The target is an arsenate reductase from Lactococcus: MNMENITIYYKENSDACTKAMDWFEKNNITVNMKKIDTITHREIFQLIYLSGLDVSDILRKLHMYSFLEQKNKWKLNKLRFGESLSFLERHTELLELPIVLSNEKAVSGYNEEQLKSFLL

The starting design is a 70-residue minibinder: MSELVEKYARAIAELIGAAEAMDELYDEQPEALKEIEKRAEENPEFRKTFEELKKIYEQMKKRYKREAAQ

In silico complex, binder last:
Amino acid sequence: MNMENITIYYKENSDACTKAMDWFEKNNITVNMKKIDTITHREIFQLIYLSGLDVSDILRKLHMYSFLEQKNKWKLNKLRFGESLSFLERHTELLELPIVLSNEKAVSGYNEEQLKSFLL
Amino acid sequence: MSELVEKYARAIAELIGAAEAMDELYDEQPEALKEIEKRAEENPEFRKTFEELKKIYEQMKKRYKREAAQ
């Protein structure tokens, strides 16, 4: 039984989120699922802290952005670090999904190699 | 020791849960930051926790500036 509390932040109709849920199910790992619009700047901070990523590393790829999303990305690029986390809480559409968090580990996006760290 | 690590993880989430406030303290309210530091000298556990949180914030902020410049 896995004693670590793992949360997946997801949105509906996302192939990447479905793949992550399937991966955890295949490996018999129980997770808590939360919709991405419930994430706060605290969990975004936790993601960056535990993963070692930077803000730019947890965003969706630019070529998939609408013009409005590109404008919001431009605004994000001008913000200070803490301001950027608060901005992303209000603009979660910019975040790469899924976001997988536990007390000790964090992963941005579906990346099977990184998800294997939860097998330990 | 694991209790101490868990204590720091919880404190990080609570004290810098609004990283925007840390931006403001460092850039706009350095006197408030000094006052917090002065009051922390009266409480050794708070001081240790706050110094660690400052270190983490500074490391992330330094990395963030390099990425934003690209």
């Amino acid at each position: 039984m896995n004693m670590e509390n793992i949360t997946i932040y997801y949105k509906e109709n996302s192939d990447a989120c479905t793949k992550a849920m399937d991966w955890f199910e295949k490996n018999n790992i129980t997770v808590n699922m939360k919709k991405i619009d419930t994430i706060t700047h605290r969990e975004i901070f936790q993601l960056i802290y535990l993963s070692g990523l930077d803000v730019s590393d947890i965003l969706r790829k630019l070529h998939m952005y609408s013009f409005l999303e590109q404008k919001n990305k431009w605004k994000l690029n001008k913000l200070r670090f803490g301001e950027s986390l608060s901005f992303l809480e209000r603009h979660t559409e910019l975040l790469e999904l899924p976001i997988v968090l536990s007390n000790e580990k964090a992963v941005s996006g579906y990346n099977e190699e990184q998800l294997k760290s939860f097998l330990l | 020791m694991s209790e101490l690590v868990e204590k720091y993880a919880r404190a990080i989430a609570e004290l810098i849960g609004a990283a925007e406030a840390m931006d403001e303290l460092y850039d706009e309210q350095p006197e408030a930051l000094k006052e917090i530091e002065k009051r922390a000298e009266e409480n050794p556990e708070f001081r240790k926790t706050f110094e660690e949180l400052k270190k983490i914030y500074e490391q992330m902020k330094k990395r963030y500036k390099r990425e934003a410049a690209q």

The site is largely helical. The target presents a hydrophobic patch of Phe45, Ile48, Tyr49 and Phe81, with Asp54 and Arg80 on nearby loops, and the binder meets it mainly with helices 2 and 4. All structures and binding outcomes here are computed, not measured.

The first round makes the mutation Q59R in helix 4, and computed binding goes up sharply. Gln59 has no lasting contact, whereas the longer arginine hydrogen-bonds to the backbone of target Gly52 and lies against Asp54, whose charge probably suits it. The binder also shifts, bringing its Leu15 and Ala18 onto target Phe45. Q59R is carried forward.

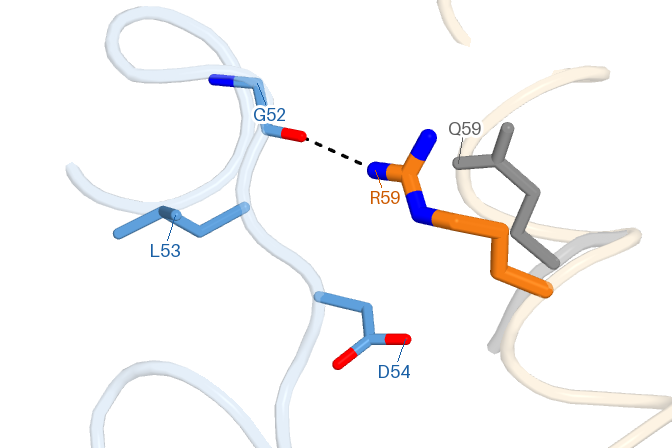
Q59R beside target Gly52 and Asp54, with the old side chain gray, the new one orange and the target blue. Throughout, dashed lines are the polar contacts of just the one model drawn; the text counts only contacts that most of the models share.

Round two combines D23L, M60I and E67Q, and is predicted to bind far worse than the best design so far. No reliable pose emerges. Leucine cannot make Asp23's hydrogen bonds to the backbone of target Phe81 and Gly82, a plausible cause, though replacing the binder's Met60 may also disturb packing against target Val55 and Phe81.

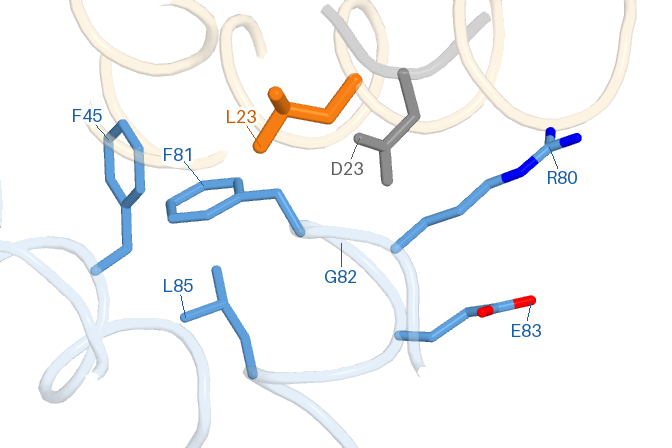
D23L near target Arg80, Phe81 and Gly82.

With D23E, R59H and R63L, computed binding goes down steeply, leaving the binder's placement uncertain. Glutamate keeps Asp23's charge but may overshoot its partners, while histidine may be too short to reach target Gly52. These effects cannot be separated from replacing Arg63, which rests on target Ser56.

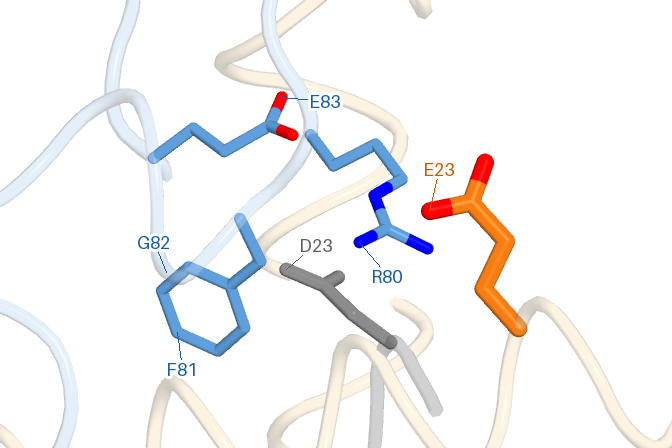
D23E beside target Arg80 through Glu83.

E67L alone is predicted to bind much worse, with no dependable pose. The binder's Glu67, near the end of helix 4, lies against target Asn77. A hydrophobic side chain may suit that polar edge poorly, but this modest contact hardly explains so large a loss.

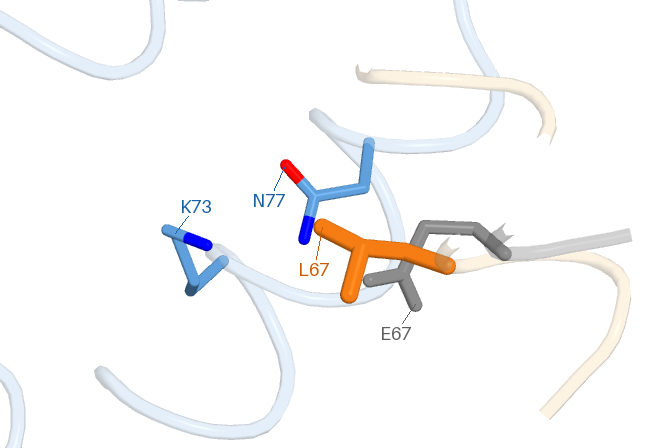
E67L with target Lys73 and Asn77.

Round five makes E20I, T49R and Y64W, and computed binding goes far down. The binder's Glu20 sits on target Gly82, its Thr49 grazes target Tyr49, and its Tyr64 meets target Lys78. Branching or added bulk could crowd these places, but the modelled complex is too uncertain to tell.

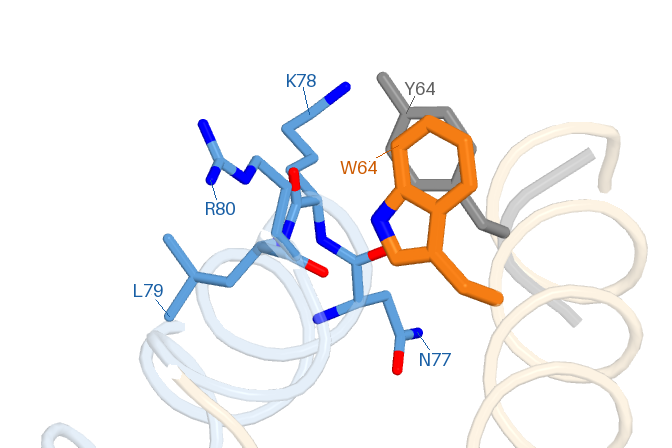
Y64W beside target Asn77 through Arg80.

E52R, in helix 4, is predicted to bind better. Glu52 simply rests against target Tyr49. Arginine keeps that contact and adds hydrogen bonds to the backbone of target Tyr49 and Leu50. The likely advantage is that arginine can donate hydrogen bonds to carbonyl oxygens, which glutamate cannot. E52R joins Q59R in the best design so far.

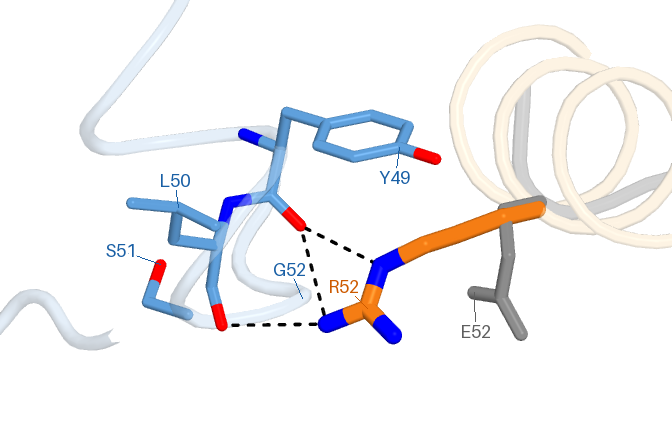
E52R with target Tyr49 through Gly52.

D23N, I56G and R59Y together send computed binding sharply down, and no convincing complex forms. Glycine removes the binder's Ile56 side chain from target Ile48, Tyr49 and Phe81, and may loosen helix 4. Tyrosine cannot keep the salt bridge Arg59 now makes with target Asp57, and asparagine removes Asp23's charge. Any of these could contribute.

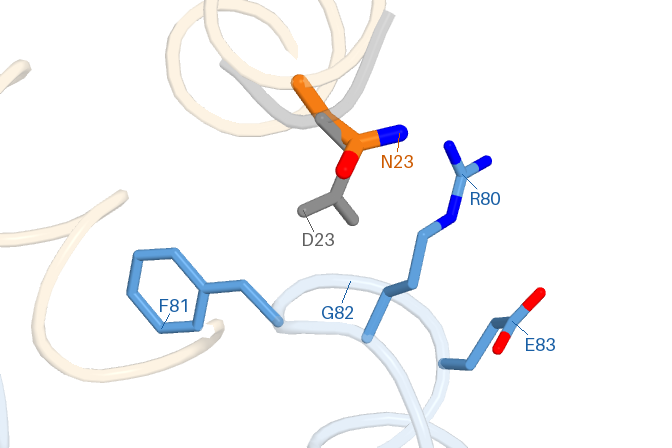
D23N beside target Arg80 through Glu83.

Round eight, with I16W, I56V and R63Y, is predicted to bind far worse. Trp16 only brushes target Ser86, where Ile16 had no stable partner, and Val56 keeps isoleucine's hydrophobic neighbors. Tyr63 still hydrogen-bonds to target Asn77 but loses Arg63's bond to that residue's backbone. The pose also moves, so the cause remains unclear.

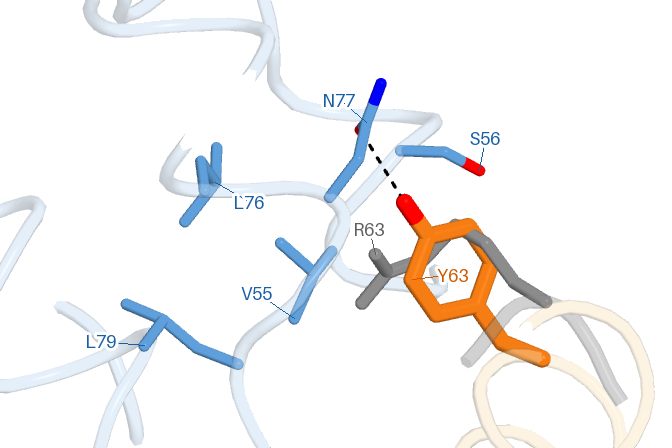
R63Y among target Val55, Ser56, Leu76 and Asn77.

With R52Q, computed binding goes down a long way. Glutamine still touches and hydrogen-bonds to target Tyr49, but the bonds to the backbone of target Tyr49 and Leu50 disappear, as does the binder's Arg59 bond to target Gly52. Polarity alone seems insufficient, and arginine's reach and multiple donors probably matter.

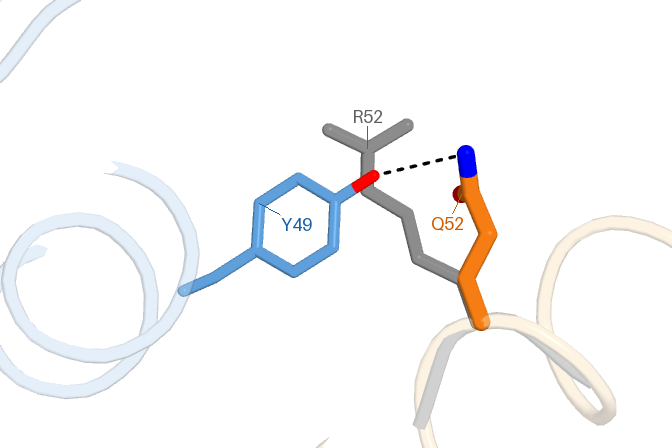
R52Q against target Tyr49.

A19V, L53F and E67L together are predicted to bind much worse, without a trustworthy pose. The binder's Ala19 fits against target Phe45 and Phe81, and its Leu53 against target Phe45 and Tyr49. Larger residues might crowd these rings, but E67L was already damaging alone, so this round says little about the other two.

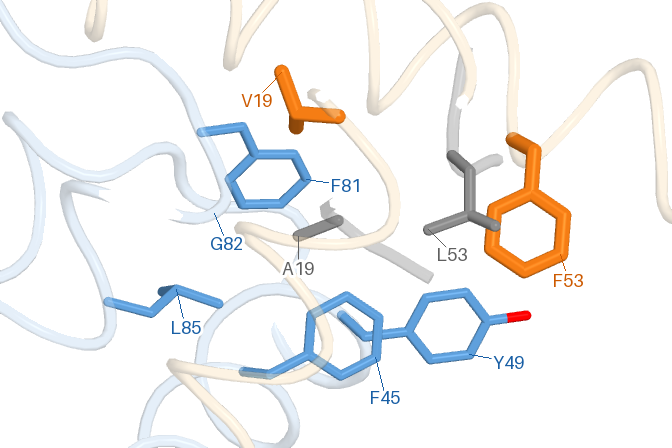
A19V and L53F near target Phe45, Tyr49 and Phe81.

Round eleven brings L15V, A19W and R59Y, and computed binding goes down heavily. The binder finds no clear placement. Valine shortens its reach toward target Phe45 and Tyr49, tryptophan may not fit alanine's space, and tyrosine removes the charge facing target Asp57.

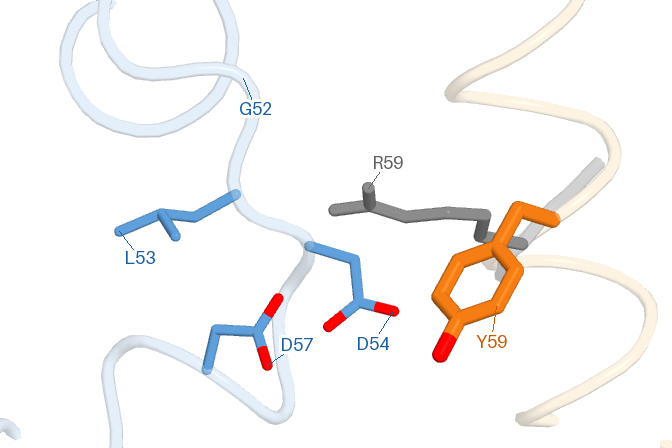
R59Y with target Gly52, Asp54 and Asp57.

E67D leaves computed binding about the same. The shorter acid only skims target Asn77, while the binder's Tyr64 picks up contact with it. Set beside E67L, this suggests that charge or polarity matters more here than length. Glu67 stays.

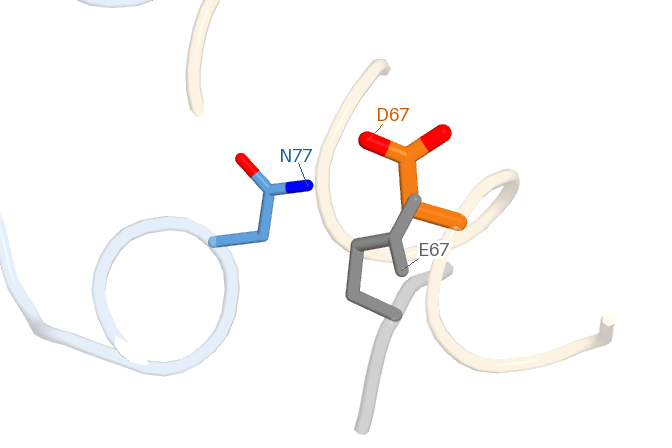
E67D beside target Asn77.

L15F, in a binder loop, is predicted to bind about as well as the best design so far. Phenylalanine meets target Phe45 and Tyr49 just as leucine does, and nearby packing rearranges with both gains and losses. Either hydrophobic residue appears adequate, and Leu15 is retained.

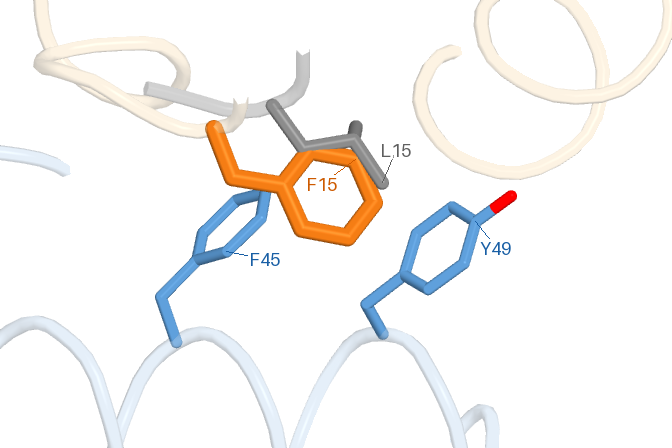
L15F against target Phe45 and Tyr49.

With D23N alone, computed binding goes far down and the pose becomes unreliable. Asparagine nearly matches aspartate in size but swaps a charged carboxylate for a neutral amide. The backbone of target Phe81 and Gly82 lies at the start of a helix, where exposed NH groups probably favor a negative acceptor.

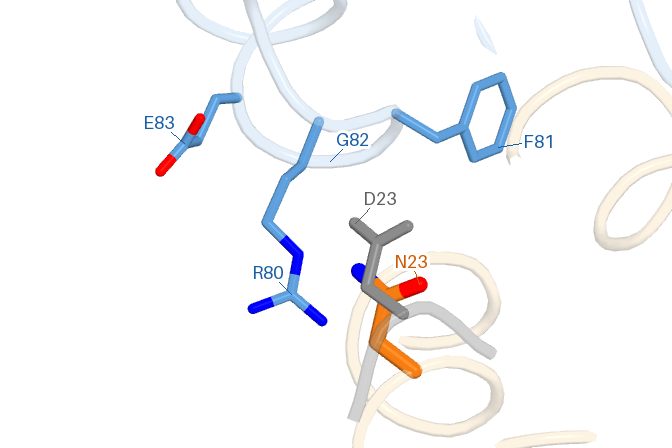
D23N with target Arg80, Phe81 and Gly82.

Round fifteen combines A18P, R63N and Y64R, and is predicted to bind better. Pro18 keeps alanine's contact with target Phe45. Asn63 hydrogen-bonds to target Asp54, where Arg63 bonded to target Asn77. Arg64 replaces tyrosine's packing along target Lys78 to Arg80 with hydrogen bonds to the backbone of target Leu76 and Leu79. The binder's Glu67 also gains a salt bridge to target Lys73 and a hydrogen bond to Asn77. This reorganized polar network may explain the gain, though no single mutation can be credited. All three are carried forward.

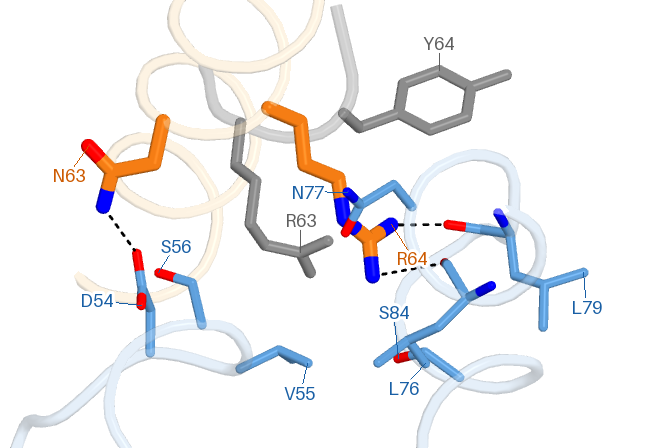
Y64R and R63N among target Asp54, Leu76, Asn77 and Leu79.

D23V is predicted to bind far worse, and yields no credible pose. Valine's nonpolar side chain cannot accept hydrogen bonds from the backbone of target Phe81 and Gly82, which again suggests a need for aspartate.

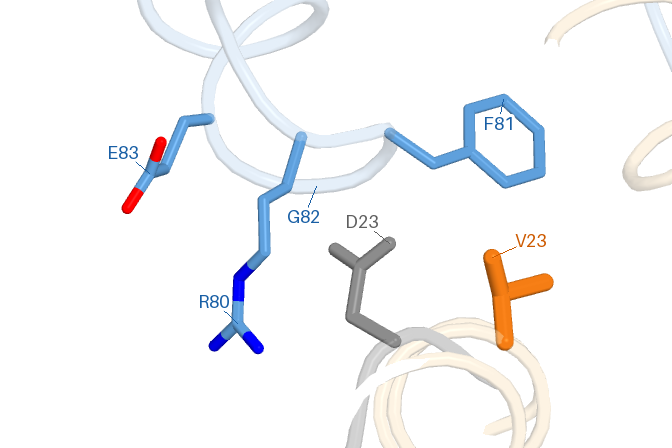
D23V beside target Arg80 through Glu83.

The best design overall, predicted to bind far better than the start, carries A18P, E52R, Q59R, R63N and Y64R: MSELVEKYARAIAELIGPAEAMDELYDEQPEALKEIEKRAEENPEFRKTFERLKKIYERMKKNRKREAAQ

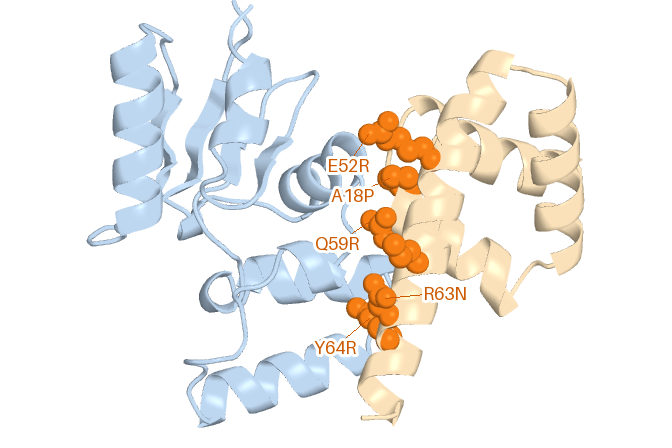
The final complex, with the target pale blue, the binder pale orange and side chains that differ from the start as orange spheres.

The predictions favor a hydrophobic center surrounded by side chains that hydrogen-bond to the target's backbone. The binder's Leu15, Pro18, Ala19, Leu53, Ile56, Tyr57 and Met60 cover the patch formed by target Phe45, Ile48, Tyr49 and Phe81. Around it, the clearest preferences are aspartate at binder position 23, facing the start of a target helix, and arginine at 52 and 59, reaching backbone carbonyls. The binder's Asn63 and Arg64 are favored as a set with Pro18, and either acid serves at 67. Its Asp27 and Glu28 pair with target Arg80, though neither is varied.

The predictions argue against replacing the binder's Asp23, even with asparagine, against glutamine at 52 or 59, and against leucine at 67. Bulkier residues at 19 and 53 and smaller ones at 56 also deserve caution, although they appear only alongside other mutations.